An exposed phenylalanine on a helix gives this site its character: it offers a nanobody a greasy, aromatic foothold, with charged residues close by. The target is a DUF3861 domain-containing protein from Acidobacteriaceae, and the sequence below may be one domain of it. The structures and the binding changes described here are all computed by a prediction model; none of them is measured.

Target: MYQYRITLEGLGALEGSTAVFETENHDDLFVVLGRMAGRLGLSEEETKSFGVGLKLFGEPILKHKDNALLQTMKPAFLEFMKTMKEQIIAQEKAAQEAEAAK

Starting nanobody: QVQLVESGGGLVQAGGSLRLSCAASGSISNFYAIGWYRQAPGKQRELVAAIYKGFPPAYADSVKGRFTLSRDNAKNTVYLQMNSLKPEDTAVYYCNVNYGGEYWGQGTQVTVSS

Folding the sequences together gives this model.
């Protein structure tokens, strides 16, 4: 389990506002963001936002099997994760094969 | 398959310097993570320094300002420059890489005498 401290720091009109909390994940999120980069049709900043959000969103859904609200999302979440992983793995594999051919 | 070759460990007096090297068999510019972990006797393995793809180098608080992680993409080598060494830095240092899977070096001993 990797541990993280998440800091939300307000900018502009919200400057001075801060929320801090701690969370755990089985994944190294920095590695996850690197694997997603350039493979989802998102900008670099959008990839960071999406990847972190996805991992934080998914953990409670997978963990709390008795939570009725979270379980309404689980089938769609699992299908999305499967589709996304297949796309990332295919692009990763193509990149690795191109590197090996040099 | 990524192969890693570590070098540069040894015995040094407190206040001294060492440079660790980790040569990789693949292009290091494509790795999602490359860096160094260490493990002292009776302690858990801990991150020392890493370069994550798309991020500045990261350092453990205990080594910030003393250690510098760098890379030479042409040689596919990552370096850990360790300055102002302390007895507390004594450990086995491991090169670690993520490139679709996680890969570890065999480890190199660093011993800092007081």
């Amino acid at each position: 389990m990797y541990q993280y401290r998440i800091t939300l720091e307000g900018l502009g009109a919200l400057e001075g506002s801060t929320a801090v909390f701690e969370t755990e994940n089985h994944d190294d999120l920095f590695v996850v963001l690197g694997r997603m980069a350039g493979r989802l049709g998102l900008s670099e900043e959008e990839t960071k936002s999406f990847g972190v959000g996805l991992k934080l969103f998914g953990e409670p859904i997978l963990k709390h099997k008795d939570n009725a609200l979270l379980q309404t999302m689980k089938p769609a979440f699992l299908e999305f994760m499967k589709t996304m992983k297949e796309q990332i793995i295919a692009q990763e594999k193509a990149a690795q094969e191109a590197e090996a051919a040099k | 398959q990524v192969q890693l070759v570590e070098s540069g460990g040894g015995l040094v007096q407190a206040g001294g310097s060492l440079r660790l090297s980790c040569a990789a068999s693949g292009s290091i510019s494509n790795f999602y993570a490359i860096g160094w972990y260490r493990q002292a006797p009776g302690k858990q393995r801990e991150l020392v320094a890493a370069i994550y793809k798309g991020f500045p180098p990261a350092y453990a608080d205990s080594v910030k300002g003393r250690f510098t992680l760098s890379r030479d993409n042409a040689k596919n080598t990552v370096y850990l420059q360790m300055n102002s060494l302390k007895p507390e830095d004594t450990a086995v240092y491991y090169c670690n890489v993520n490139y679709g899977g996680e890969y570890w070096g065999q480890g190199t001993q660093v011993t800092v005498s007081s």

Residues are numbered sequentially along each chain, not by an antibody scheme. The phenylalanine is the target's Phe30. In the starting pose, the binder's Tyr52 and Phe55, both in CDR2, pack on it. Tyr52 also hydrogen-bonds to target Asp28, while Phe55 reaches Leu33 and Lys48. From CDR1, Tyr32 lies across Val31, Gly34, Arg35 and Glu92 and hydrogen-bonds to Arg39 and Glu92. Nearby, Asn30 and the backbone of Ser27 hydrogen-bond to Glu99. CDR3 adds Asn98 against Val31 and Tyr99 against Gln96.

## Mutant 1: Tyr32→Asp

The predicted interface of Tyr32→Asp with the target is likely worse than that of the running best, which is still the starting design. Tyr32 is the CDR1 residue that packs on target Val31, Gly34, Arg35 and Glu92 and hydrogen-bonds to Arg39 and Glu92. The model does not place Asp32 with any confidence. A likely reason is that aspartate has no ring to cover that surface, and it brings a negative charge close to Glu92.

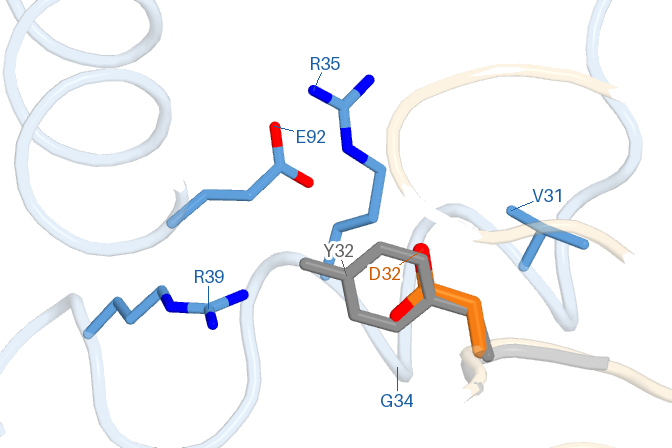
Tyr32→Asp laid onto the earlier pose, with the old side chain in gray, the new one in orange and target residues Val31, Gly34, Arg35, Arg39 and Glu92 in blue. Dashes in these pictures mark polar contacts in a single prediction; the description keeps to bonds found in a majority of the models.

## Mutant 2: Phe55→Ser

Set against the running best, Phe55→Ser underperforms it, by prediction. In CDR2, Phe55 packs on the target's Phe30, Leu33 and Lys48. Ser55 has no dependable position in the model. Serine is small and polar, so it probably cannot replace the hydrophobic surface that phenylalanine lays against Phe30 and Leu33.

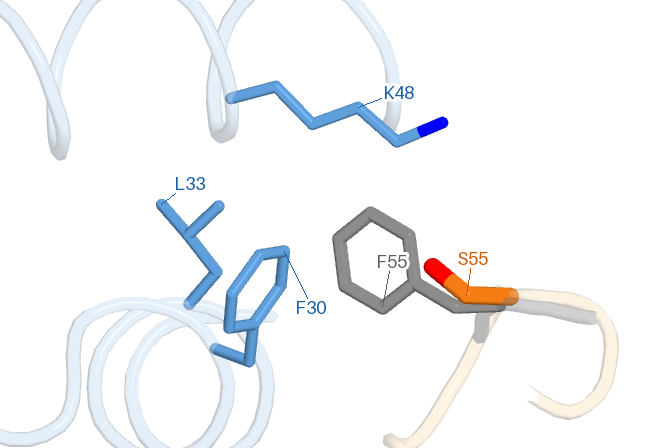
Phe55→Ser laid onto the earlier pose, near target residues Phe30, Leu33 and Lys48.

## Mutant 3: Tyr32→Asn

The Tyr32→Asn variant is predicted to be a weaker binder than the running best. This edit returns to the CDR1 tyrosine that spans Val31 to Glu92 on the target. Asparagine is neutral, so it avoids the charge of aspartate, yet its placement is just as uncertain. The inference is that a short polar side chain cannot make up for the lost aromatic ring, with or without a charge.

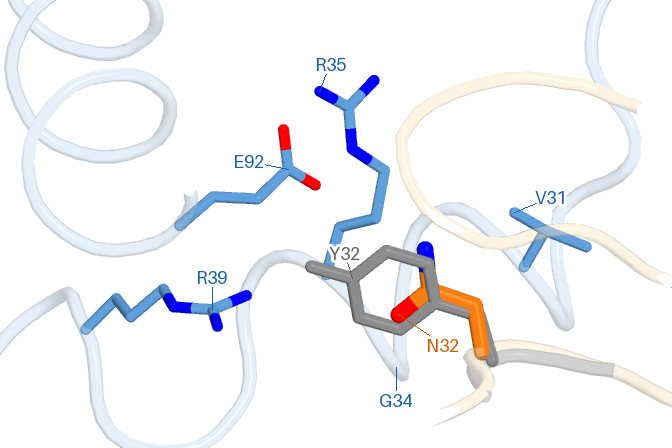
Tyr32→Asn laid onto the earlier pose, near target residues Val31, Gly34, Arg35, Arg39 and Glu92.

## Mutant 4: Phe55→Asp

The interface of Phe55→Asp is likely worse than that of the running best, according to the prediction. Phe55 sits in CDR2 against target Phe30, Leu33 and Lys48. Aspartate could in principle attract the positive Lys48, but the model settles on no clear position for it. Putting a charge where a ring met Phe30 and Leu33 probably costs more than any attraction to the lysine returns.

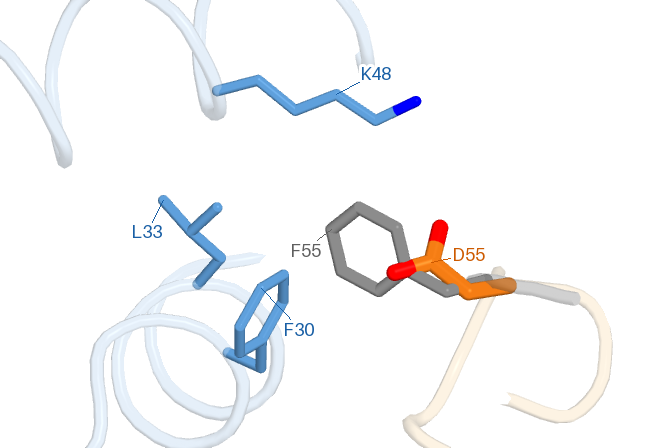
Phe55→Asp laid onto the earlier pose, near target residues Phe30, Leu33 and Lys48.

## Mutant 5: Tyr52→Phe

Against the running best, Tyr52→Phe comes out behind in the prediction. Tyr52, in CDR2, hydrogen-bonds to target Asp28 and packs on Asp28, Phe30 and Val31. The edit keeps the ring and removes only the hydroxyl, yet Phe52 is not placed confidently. The plainest inference is that the hydroxyl matters here, since phenylalanine's side chain cannot hydrogen-bond to Asp28.

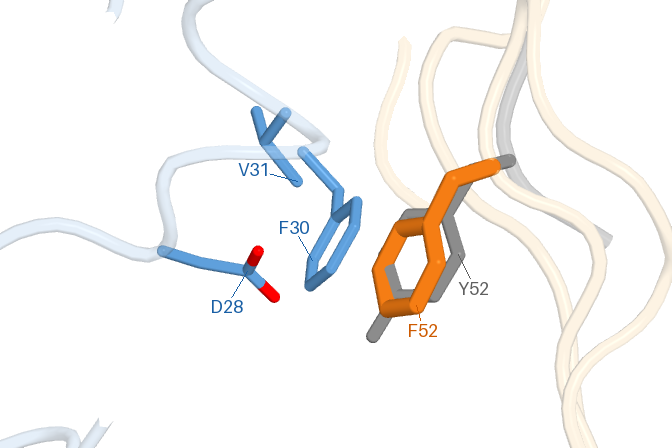
Tyr52→Phe laid onto the earlier pose, near target residues Asp28, Phe30 and Val31.

## Mutant 6: Tyr32→Thr

The Tyr32→Thr variant is a weaker binder than the running best, as modelled. Threonine keeps a hydroxyl at this CDR1 position but loses the ring that covers target Val31, Gly34, Arg35 and Glu92. Its position is unsettled too. A hydroxyl on a short side chain is apparently not enough, presumably because so much of the packing surface is gone.

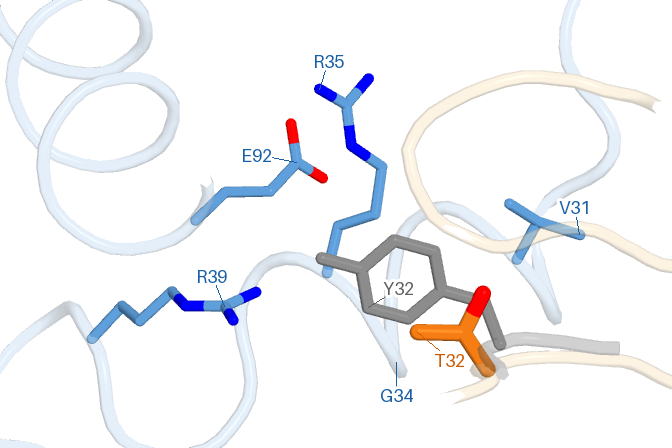
Tyr32→Thr laid onto the earlier pose, near target residues Val31, Gly34, Arg35, Arg39 and Glu92.

## Mutant 7: Tyr99→Ser

The predicted interface of Tyr99→Ser is likely worse than that of the running best. Tyr99 is in CDR3, where its one contact is packing against target Gln96. The model has no firm placement for Ser99. Serine is much smaller than tyrosine, and that loss of bulk is a reasonable, if unproven, explanation.

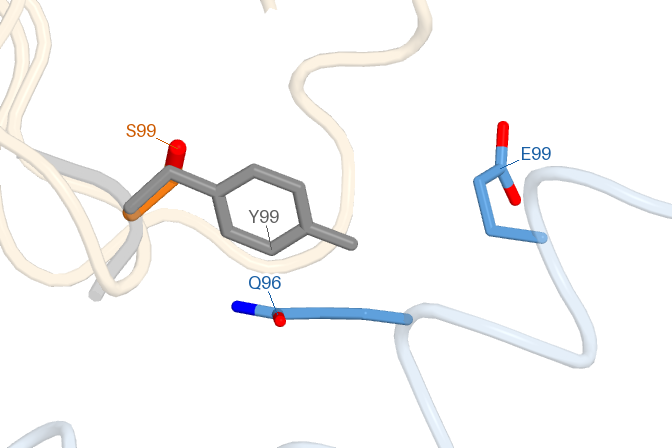
Tyr99→Ser laid onto the earlier pose, near target residues Gln96 and Glu99.

## Mutant 8: Tyr99→Met

Measured against the running best, Tyr99→Met is predicted to outperform it, so the edit is carried forward and Met99 joins the running best. Met99 makes less contact than the tyrosine did, only grazing target Gln96. Elsewhere, the side chain of binder Ser27 now hydrogen-bonds to Glu99 and packs on it, while Asn30 loses its own hydrogen bond to Glu99. These shifts roughly trade one contact for another and do not clearly explain the gain. Methionine does keep some nonpolar bulk at this position, which serine does not.

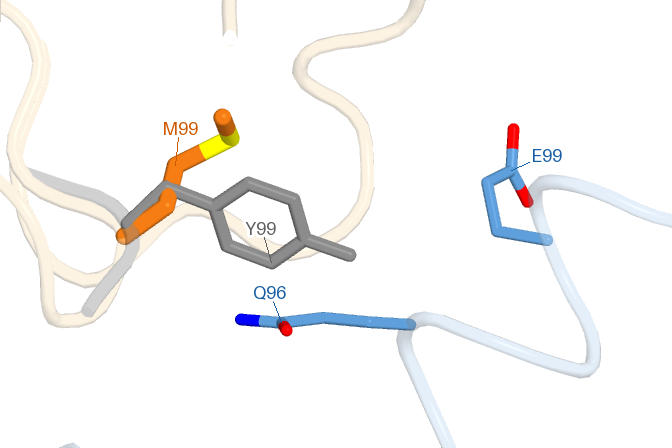
Tyr99→Met near target residues Gln96 and Glu99.

## Mutant 9: Tyr32→Arg

The Tyr32→Arg variant, built on the Met99 design, is predicted to be a far weaker binder than the running best. Tyr32 still packs on target Val31, Gly34, Arg35 and Glu92 and hydrogen-bonds to Arg39 and Glu92. Arginine is long and could pair with Glu92, but its pose is not trustworthy. It lacks the aromatic ring, and its positive charge probably sits poorly beside the target's Arg35 and Arg39.

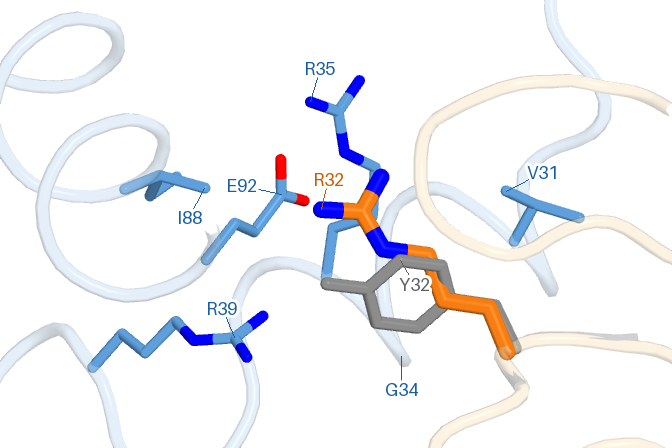
Tyr32→Arg laid onto the earlier pose, near target residues Val31, Gly34, Arg35, Arg39, Ile88 and Glu92.

## Mutant 10: Tyr32→Phe

The interface of Tyr32→Phe is likely much worse than that of the running best, by prediction. This is the most telling edit at the position, because it keeps the CDR1 ring and removes only the hydroxyl. Phe32 has no reliable placement. Tyrosine hydrogen-bonds to target Arg39 and Glu92, and phenylalanine's side chain cannot, so the ring alone appears insufficient in this polar, charged setting.

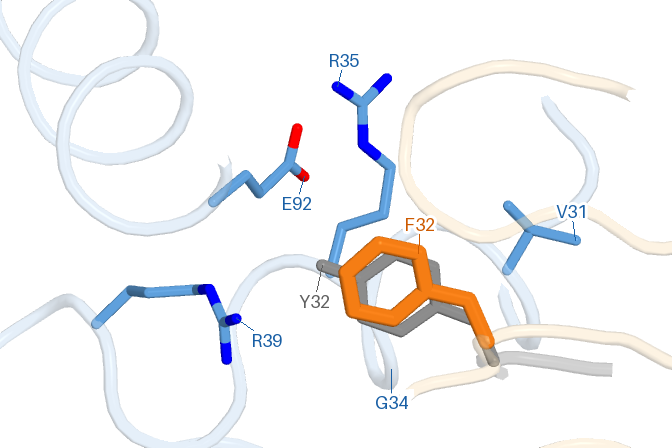
Tyr32→Phe near target residues Val31, Gly34, Arg35, Arg39 and Glu92.

## Mutant 11: Tyr52→Trp

Beside the running best, Tyr52→Trp underperforms by a wide margin in the prediction. Tyr52 is the CDR2 residue that hydrogen-bonds to target Asp28 and packs on Asp28, Phe30 and Val31. Tryptophan is aromatic too, but the model cannot settle where it goes. It is bulkier than tyrosine and lacks the hydroxyl, and either difference could account for the loss.

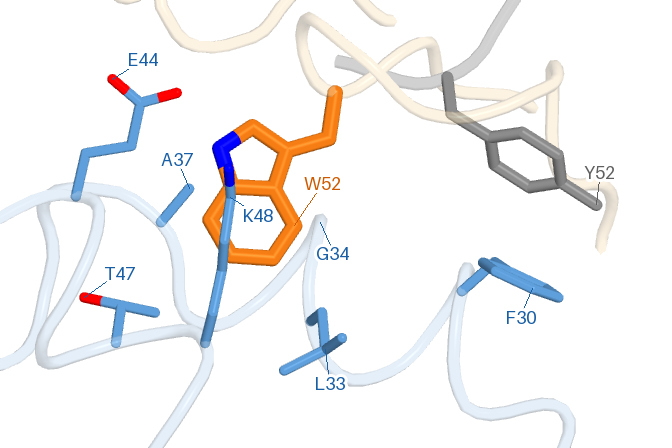
Tyr52→Trp near target residues Phe30, Leu33, Gly34, Ala37, Glu44, Thr47 and Lys48.

## Mutant 12: Ser27→His

The Ser27→His variant is predicted to be about the same as the running best in binding, so the edit is not carried forward. Ser27, in CDR1, hydrogen-bonds to target Glu99 and packs on it. His27 keeps no steady contact with the target. Losing the serine's contacts at so little predicted cost suggests that they contribute only modestly.

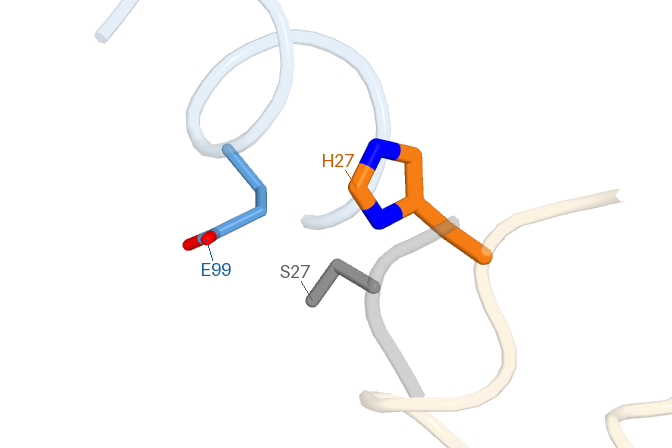
Ser27→His near target residue Glu99.

## Mutant 13: Met99→Asn

The predicted interface of Met99→Asn is likely worse than that of the running best. Met99, in CDR3, only grazes target Gln96, and Asn99 is not placed with confidence. So slight a contact cannot explain the drop by itself. Asparagine is more polar than methionine, which may suit this position less well.

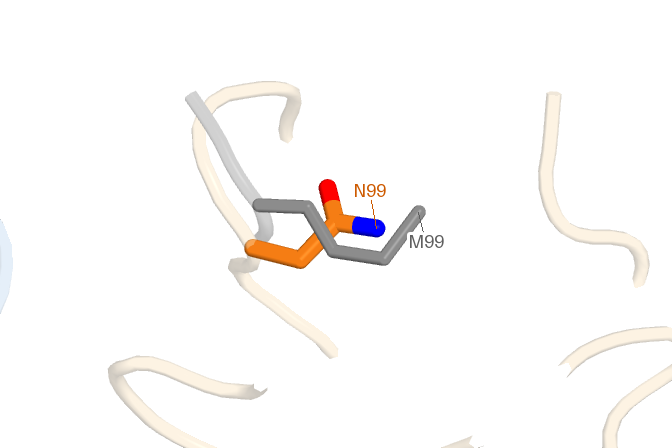
Met99→Asn, with no target residue close enough to be drawn.

## Mutant 14: Tyr52→Phe, with Met99 in place

Compared with the running best, Tyr52→Phe again falls short in the prediction, this time by a large margin. The edit was first tried with Tyr99 in CDR3 and is now tried with Met99. As before, the tyrosine's hydrogen bond to target Asp28 is at stake, along with packing on Asp28, Phe30 and Val31, and Phe52 finds no dependable pose. The same inference holds in both backgrounds: the ring needs its hydroxyl.

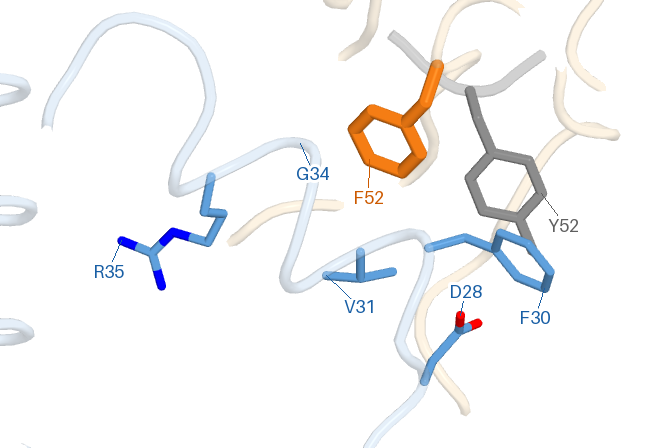
Tyr52→Phe near target residues Asp28, Phe30, Val31, Gly34 and Arg35.

## Mutant 15: Ser27→Asn

The Ser27→Asn variant is modelled as roughly level with the running best in binding, and the running best stays as it is. Asn27 keeps the CDR1 hydrogen bond to target Glu99 but not the packing on it. Asparagine is another small, polar, neutral residue, so a similar result is unsurprising.

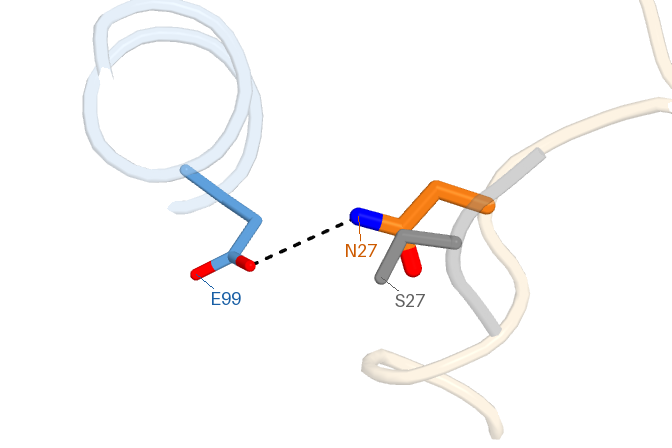
Ser27→Asn near target residue Glu99.

## Mutant 16: Phe55→Arg

The interface of Phe55→Arg is likely worse than that of the running best, as computed. Phe55 still packs on target Phe30, Leu33 and Lys48 from CDR2. Arginine is long enough to offer some surface, but its position is uncertain. It replaces a hydrophobic ring with a positive charge near Lys48, which probably repels it.

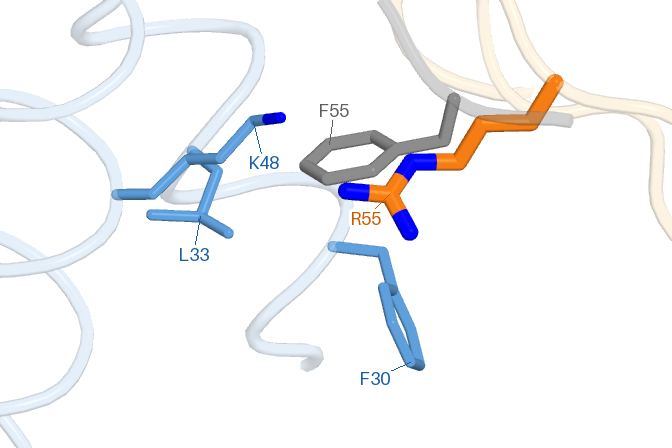
Phe55→Arg laid onto the earlier pose, near target residues Phe30, Leu33 and Lys48.

## Mutant 17: Gly54→Tyr

Held up to the running best, Gly54→Tyr is predicted to outperform it by a large margin, and the edit is carried forward. Gly54, in CDR2 between the key residues Tyr52 and Phe55, makes no steady contact with the target. Tyr54 packs on target Gly34 and Ala37. The binder's framework Tyr37 also gains a hydrogen bond to target Tyr2, while Phe55 loses its contact with Lys48 and Asn98 its contact with Val31. The likely reason for the net gain is that a large aromatic side chain now covers two small target residues where glycine had nothing to offer.

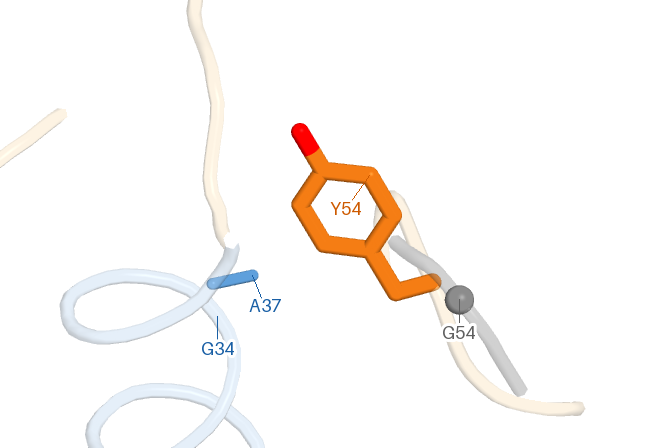
Gly54→Tyr near target residues Gly34 and Ala37.

## The final design

The best design carries two edits, Tyr99→Met and Gly54→Tyr, and is predicted to bind far better than the starting nanobody. The model is moderately confident in its interface.

Final nanobody: QVQLVESGGGLVQAGGSLRLSCAASGSISNFYAIGWYRQAPGKQRELVAAIYKYFPPAYADSVKGRFTLSRDNAKNTVYLQMNSLKPEDTAVYYCNVNMGGEYWGQGTQVTVSS

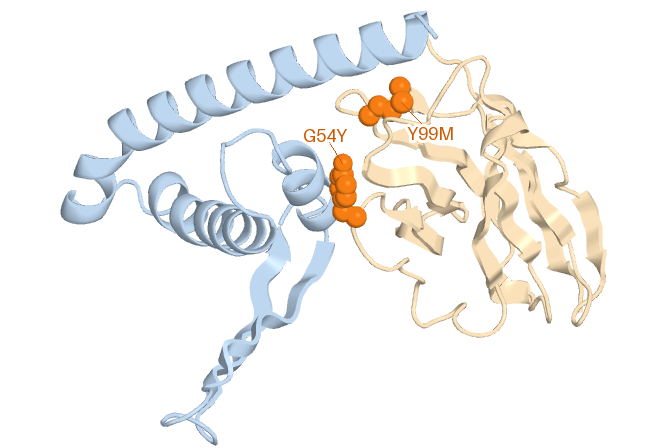
The whole final complex, with the target in pale blue, the binder in pale orange and the side chains that differ from the start as orange spheres.

## What this target wants from a binder

The predictions favor an aromatic core built from CDR1 and CDR2. Position 32 calls for tyrosine in particular. Small, charged and ring-only replacements all lose, which points to a joint need for the ring over Val31, Gly34, Arg35 and Glu92 and the hydroxyl near Arg39 and Glu92. Position 52 follows the same logic beside Asp28 and Phe30: phenylalanine loses in two backgrounds, and tryptophan does no better.

Position 55 needs a hydrophobic side chain against Phe30 and Leu33. Serine, aspartate and arginine all fall short there, although no other hydrophobic residue was tried. Position 54 rewards a tyrosine that reaches Gly34 and Ala37, but with only one replacement tested, it is unclear whether the ring, the hydroxyl or sheer size matters most.

Position 99 favors methionine over tyrosine, and the small or polar serine and asparagine do worse than the residues they replaced. The contacts there are too slight to say why. Position 27, facing Glu99, is tolerant: serine, asparagine and histidine come out about equal, so it offers little leverage.

In the final model, Ser29 also hydrogen-bonds to Glu99, Asn30 to the backbone of Ala95, and the backbone of Met99 to Gln96. None of these contacts was tested on its own. What the predictions advise against is clearer: trimming the tyrosines at 32 and 52, even by a single hydroxyl, or placing polar or charged side chains at 55.